Nanobody variants against a Brevundimonas DUF3606 protein

The target is the DUF3606 domain-containing protein from Brevundimonas.

Target sequence: MNQALWVHTADRIMKRDWCIGTADAGVSPEQLERAWRDGETPEAFVTWFAQKYDLIRFDPNPYRPSKA

Starting nanobody: EVQLVESGGGVVQPGGSLRLSCAASGFTFSKYSMSWVRQAPGKGPEWVSSIIPISGKPLYADSVKGRFTISRDNSKNTLYLQMNSLRPEDTALYYCARDIGGFPSSGETNLFDHSSQGTLVTVSS

The two are predicted to dock like this:
């Protein structure tokens, strides 16, 4: 995956799941580049960052009519 | 150009309190994670605390948990460290740093690309 697509993917996942972009969360461009260069997946990186700082996960529908 | 200027150091008795400040300029402060680092005489640097721009858990070294509080005021471009219940082993040069962070496979939690020169905190009777 090229760097631009990787960075875009990481940003989309963070916005989708935690309602904040990587830049606004304090993730630097250098941090993203190093993670991409090392072969990290965007999903693993974002999940690790969110868990480290205990970010609140977005739930788009907290009121579900049935459990399953 | 990134500049970080800290203040608030001094001499205090054991059990006392100090509040350190770090004024930031030359970058969009509200977009960056920030850390406090200390270096005791004759020792290597020791990470103290980190804070991200958003609502989330600040991080602390075990040696300072419950005694130190990191905070930031993005409207003033200023980072703070409230140090309570100070002990002689807290004596060190304290500096603030812009934290560009690590990633899971690196084993690095923090990475600093710019730091202040430091303010001395001496805890002695």
């Amino acid at each position: 995956m090229n760097q631009a697509l990787w960075v875009h993917t990481a940003d989309r996942i963070m916005k989708r799941d935690w309602c904040i972009g990587t830049a606004d969360a304090g993730v630097s461009p250098e941090q993203l580049e190093r993670a991409w260069r090392d072969g990290e997946t965007p999903e693993a990186f974002v999940t690790w960052f969110a868990q480290k700082y205990d970010l609140i996960r977005f739930d788009p529908n907290p009121y579900r009519p049935s459990k399953a | 150009e990134v500049q970080l200027v800290e203040s608030g150091g001094g001499v205090v008795q054991p059990g006392g309190s100090l509040r350190l400040s770090c004024a930031a300029s030359g970058f969009t402060f509200s977009k960056y994670s920030m850390s406090w680092v200390r270096q005791a005489p004759g020792k290597g640097p020791e990470w103290v605390s980190s804070i991200i721009p958003i609502s989330g858990k600040p991080l602390y070294a075990d040696s300072v948990k419950g005694r130190f509080t990191i905070s930031r005021d993005n409207s003033k471009n200023t980072l703070y460290l409230q140090m309570n219940s100070l002990r002689p082993e807290d004596t060190a040069l304290y500096y603030c740093a812009r934290d560009i962070g690590g990633f899971p496979s690196s084993g690095e939690t923090n990475l600093f690309d710019h730091s202040s020169q430091g303010t001395l905190v001496t805890v002695s009777s």

Every structure and every change in binding described here is a computed prediction, not a measurement.

Where does I52M stand relative to the starting design in binding the target?

Result: Behind it, by prediction. The binder trades a branched isoleucine for a longer, more flexible methionine. Neither version can be placed reliably on the target, so contacts cannot explain the drop. We keep I52.

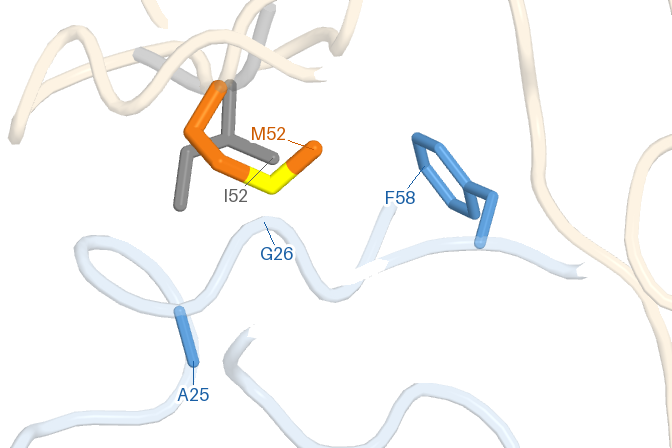
I52M by target A25, G26 and F58, with the old binder laid onto the new pose (old side chain gray, new one orange, target residues blue). Only one of the repeated predictions is pictured each time, with dashes for its possible hydrogen bonds; the text counts only contacts that most of the models share.

Can we order K31R without worrying about losing binding?

Result: Yes, predicted binding improves. The binder now takes a definite position, with its R31 resting against target A23 and forming a salt bridge with target D24. Lysine is also positive, so arginine's longer reach and broader charged tip probably make the difference. K31R is carried forward.

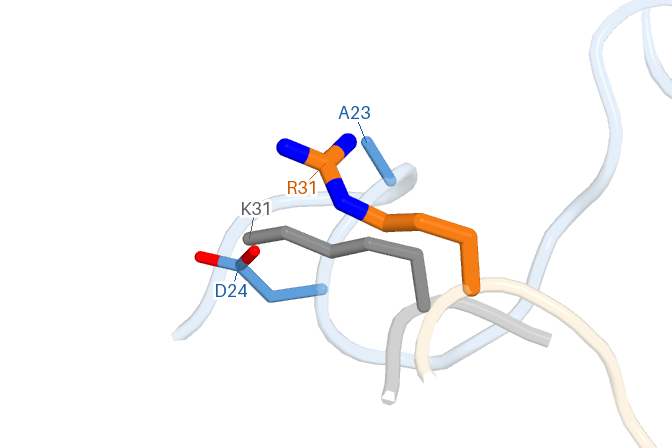
K31R with target A23 and D24.

Does adding G102H make the binder less effective?

Result: Yes, it is predicted to be far less effective. The backbone of binder G102 hydrogen-bonds to target Q31, whereas the histidine variant has no dependable placement. A bulky ring may not fit this stretch of loop. We keep glycine.

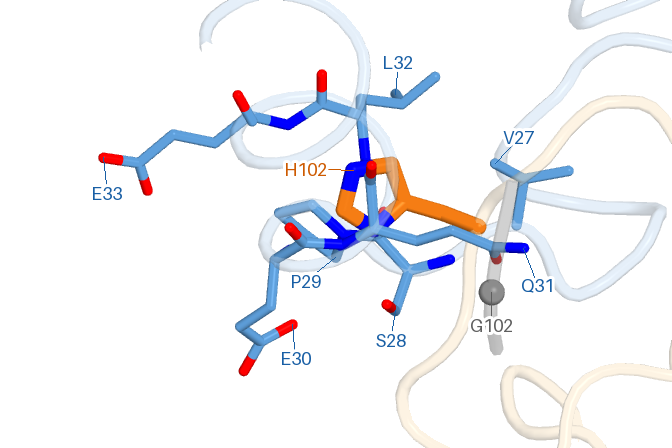
G102H laid onto the earlier design's pose, with target V27 through E33.

What is the predicted binding consequence of F103Y with T109E?

Result: None. At binder position 103, tyrosine keeps phenylalanine's contacts with target R34, A35, D38 and F45, loses E40 and hydrogen-bonds to D38, while binder S105 loses its own bond to that aspartate. Binder E109 replaces threonine's packing against target K52 with a salt bridge and a backbone hydrogen bond. Gains and losses may cancel, and neither mutation is kept.

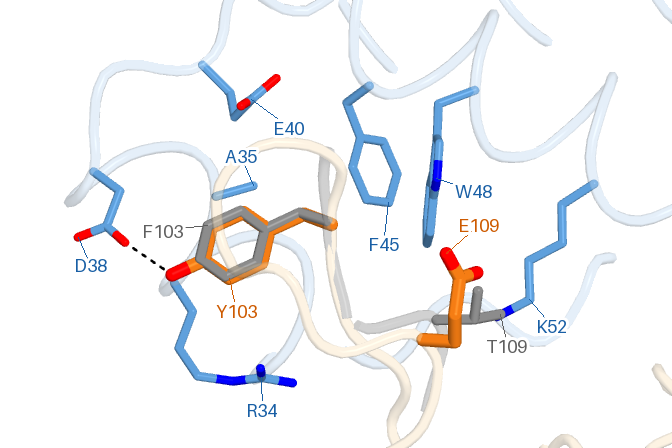
F103Y and T109E with target R34, A35, D38, E40, F45 and K52.

Where does I100L stand relative to the best design so far?

Result: About level in predicted binding. Binder residue 100 keeps its backbone hydrogen bonds to target S28 and R34, while its side chain shifts from target S28 to E30. Binder F103 loses touch with target E40. A similarly sized hydrophobic residue seems acceptable, but I100 stays.

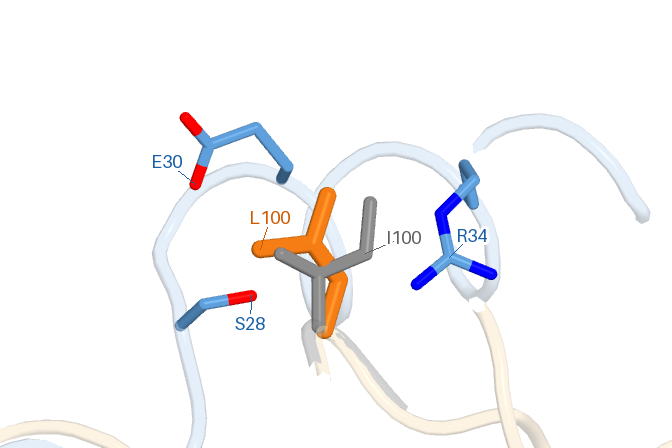
I100L with target S28, E30 and R34.

Can we order S33V without fear of weaker binding?

Result: Yes, binding is expected to improve greatly. Binder S33 only grazes target G26, but valine nestles against target F49 and Y53, aromatic rings that plausibly prefer a nonpolar neighbor to a hydroxyl. Elsewhere, binder R98 gains a salt bridge with target E30, binder I100 loses its bond to target S28, and binder T109 leaves target K52. S33V joins K31R.

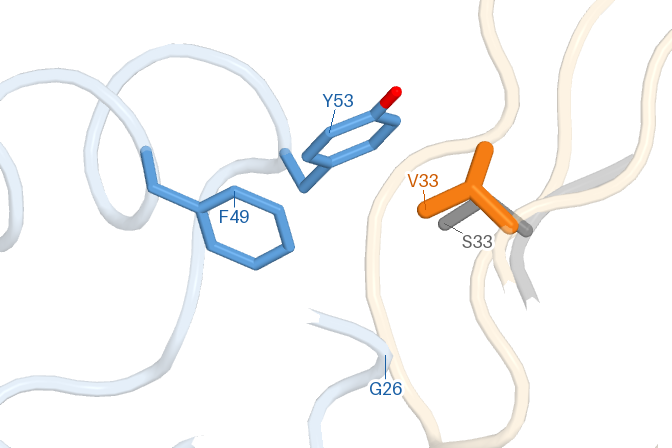
S33V with target G26, F49 and Y53.

Do I52L and G56S together render the binder less effective?

Result: Yes, much less effective in the prediction. Binder L52 meets target Y53 as isoleucine does, while S56 loses glycine's faint contact with target Y53 and L55. Their neighbors change too: binder V33 loses target F49, and binder I54 leaves target I20 and A25 for D24. Disturbed hydrophobic packing is a likely cause, though neither mutation can be blamed alone. Both are dropped.

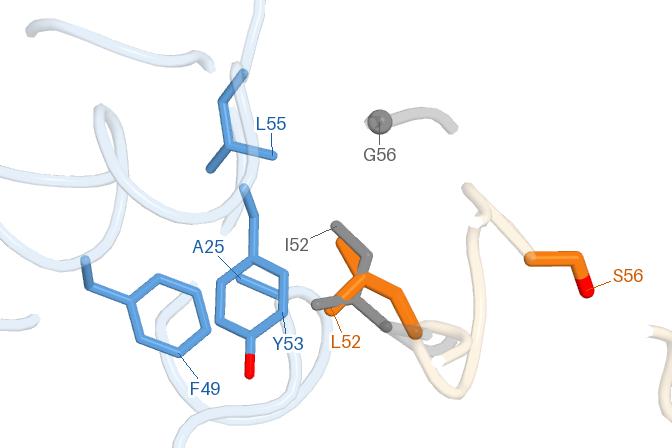
I52L and G56S with target A25, F49, Y53 and L55.

What verdict describes the modelled effect of G102S with P104L on binding?

Result: None. Binder residue 102 exchanges its backbone bond to target Q31 for contact with target A35 and F45 and a hydrogen bond to E40. Binder L104 gives up proline's contacts with target F45 and W48, lying against D38 and E40 with a backbone bond to the latter. Binder I100 loses target S28 and R34, but new contacts from binder R31 and Y32 may compensate. Neither mutation is kept.

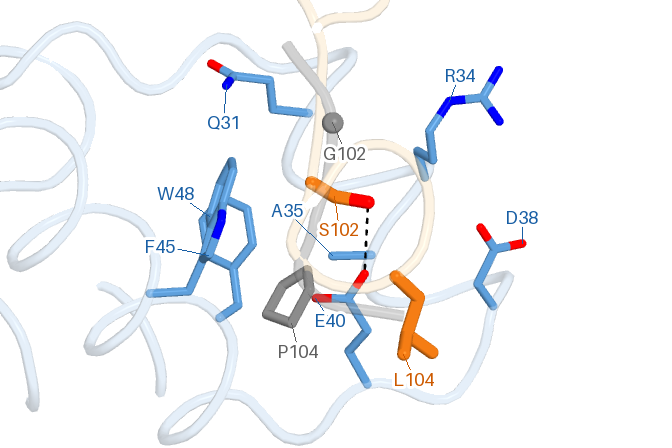
G102S and P104L with target Q31, A35, D38, E40, F45 and W48.

Where does K57L with L59W stand against the best design so far?

Result: Far behind in predicted binding. Binder K57 pairs backbone to backbone with target Y53 and lies against D54, while binder L59 rests on target K52 and Y53. The variant has no trustworthy placement. Losing a positive charge beside an aspartate could be responsible, as could crowding by tryptophan. We keep K57 and L59.

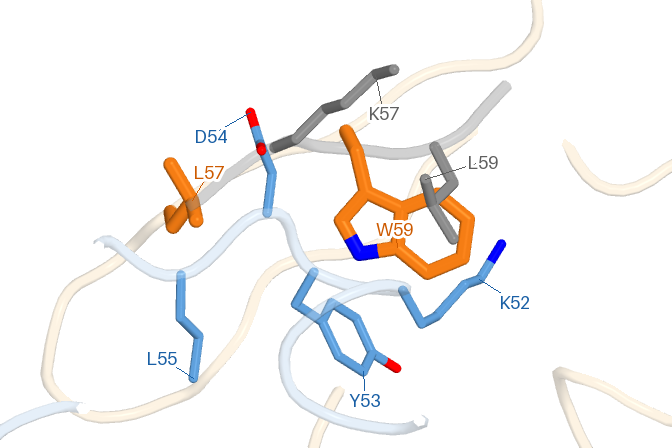
K57L and L59W with target K52, Y53, D54 and L55.

Could we order G101P and expect to keep our binding?

Result: No, predicted binding falls sharply. Binder G101 makes a backbone hydrogen bond to target R34, and with proline the binder's position becomes uncertain. Proline restricts the backbone and lacks an amide hydrogen, so it may prevent the loop shape that glycine allows. G101 stays.

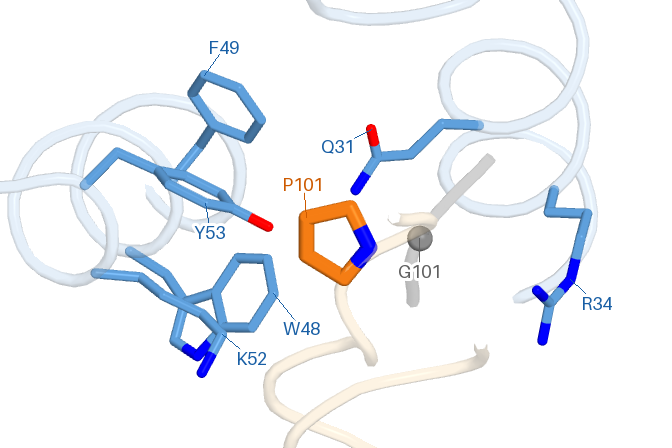
G101P with target Q31, R34, W48, F49, K52 and Y53.

Does P53Q with S105H leave the binder less effective?

Result: Yes, by a wide predicted margin. Binder P53 fits against target A25 and G26, and binder S105 hydrogen-bonds to target D38 and E40. With both replaced, no convincing complex emerges. Larger side chains may crowd either site, but their effects cannot be separated. Both mutations are dropped.

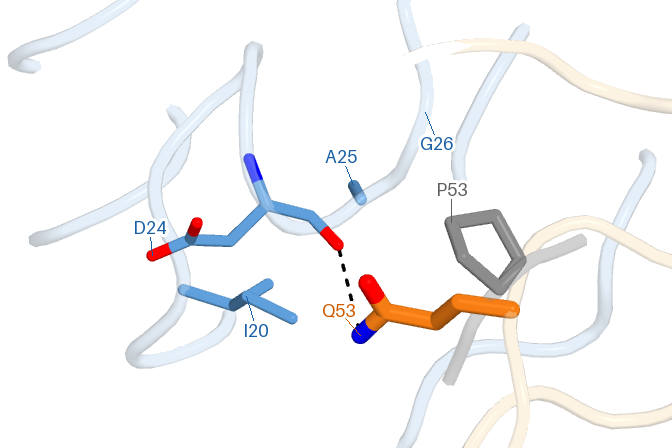
P53Q with target I20, D24, A25 and G26.

What follows for predicted binding from I100A?

Result: Decline, and a steep one. Binder I100 touches target S28, E30 and R34 and makes a backbone bond to R34, whereas the alanine variant cannot be placed with confidence. Since leucine is tolerated in the earlier design, side-chain bulk probably matters here. We keep isoleucine.

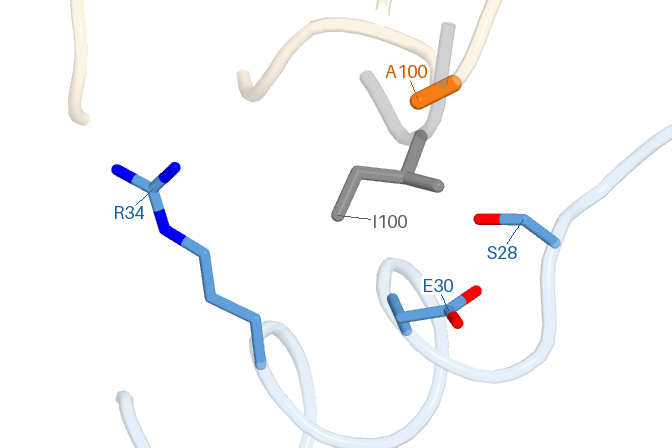
I100A with target S28, E30 and R34.

Where does P104E fall relative to the best design so far?

Result: Behind it in computed binding. Binder P104 sits against target E40, F45 and W48, while glutamate finds no lasting partner. Binder I100 also loses packing, and the backbone bond of binder G101 moves from target R34 to Q31. A negative charge probably suits neither the aromatic rings nor the target's own glutamate. Proline stays.

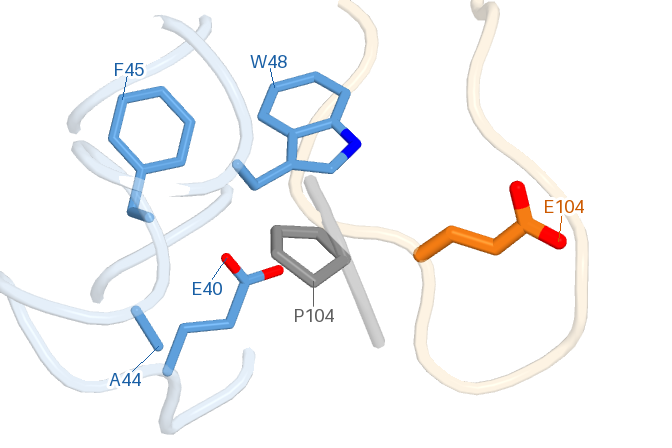
P104E with target E40, A44, F45 and W48.

With V33 now in the binder, can we order I100L without losing binding?

Result: Yes, binding is predicted to hold about steady. Leucine keeps the contact with target E30 and the backbone bond to target R34, but lacks isoleucine's packing against S28 and R34. Binder V33 loses target Y53 and binder R98 loses its salt bridge, suggesting that neither contact is essential. I100 remains.

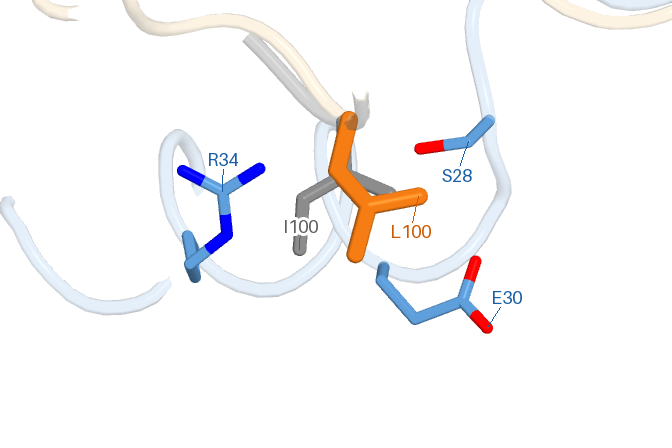
I100L in the V33 binder, with target S28, E30 and R34.

Do F103Y and E108H make the binder less effective?

Result: No, it is predicted to be more effective. Binder Y103 retains phenylalanine's contacts with target R34, A35, D38 and F45, adds E40 and hydrogen-bonds to D38. Binder residue 108 only brushes target W48 as glutamate, and R34 and W48 as histidine. Binder T109 regains target K52, while binder V33 loses target Y53. The hydroxyl may help, as may removing a negative charge near an acidic surface. Since F103Y with T109E brings no gain, tyrosine cannot take sole credit. Both mutations are carried forward.

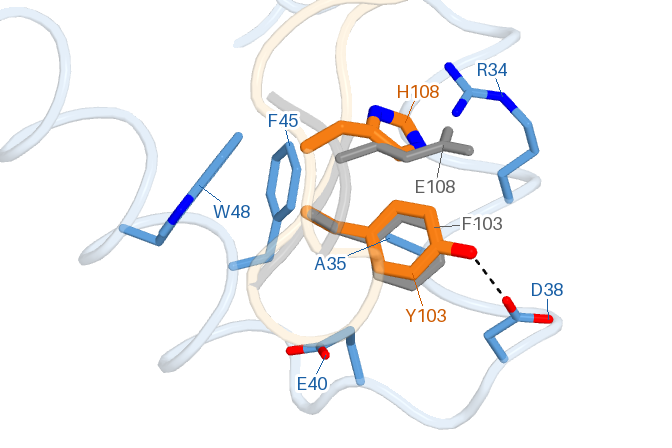
F103Y and E108H with target R34, A35, D38, E40, F45 and W48.

Which word sums up the predicted binding consequence of Y103T with T109H?

Result: Decline. Binder T103 still touches target R34 and A35 and hydrogen-bonds to D38, but loses the ring's packing against target D38, E40 and F45. Binder H109 keeps threonine's contact with target K52 and adds a backbone bond, and binder I100 and S105 also gain hydrogen bonds. The lost aromatic surface may outweigh these, though neither mutation is tested alone. Both are dropped.

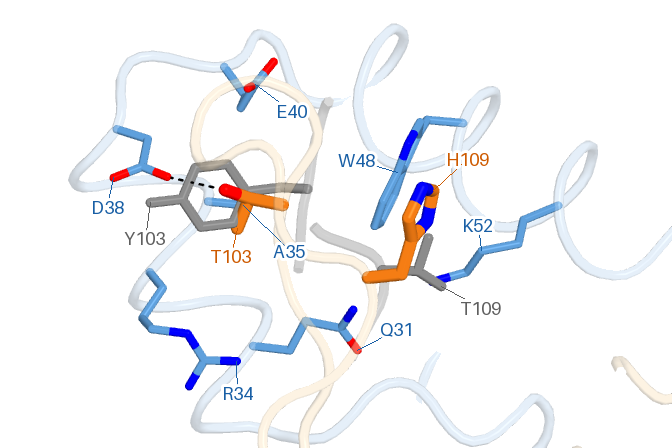
Y103T and T109H with target R34, A35, D38, E40 and K52.

The best design overall carries K31R, S33V, F103Y and E108H. It has a confidently modelled interface and is predicted to bind far better than the start.

Final sequence: EVQLVESGGGVVQPGGSLRLSCAASGFTFSRYVMSWVRQAPGKGPEWVSSIIPISGKPLYADSVKGRFTISRDNSKNTLYLQMNSLRPEDTALYYCARDIGGYPSSGHTNLFDHSSQGTLVTVSS

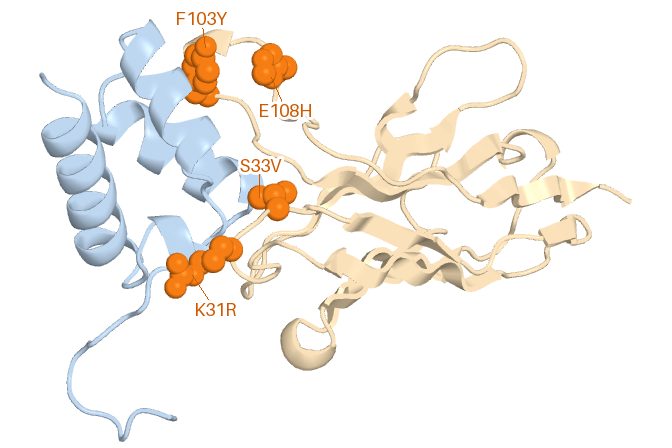
The whole final complex, target pale blue and binder pale orange, with side chains that differ from the start as orange spheres.

What, then, does this target want? The predictions favor arginine at binder position 31 to pair with target D24, and a compact hydrophobic valine at 33 against target F49. They favor keeping binder I52, P53, I54, K57 and L59, which together cover target I20, A25, G26 and K52 through L55.

In the binder's long loop, they favor isoleucine or leucine at 100, glycine at 101 and a small residue at 102, with backbone bonds to target R34 and Q31. An aromatic ring at binder 103 and proline at 104 cover the surface around target F45, while binder S105 hydrogen-bonds to target E40. Tyrosine at 103 comes out ahead when paired with histidine at 108.

The predictions argue against alanine at binder 100, proline at 101, histidine at 102 and glutamate at 104, and against the paired changes tried in the binder's 52 to 59 segment. Extra hydrogen bonds or salt bridges do not guarantee a predicted gain, especially when packing is lost with them.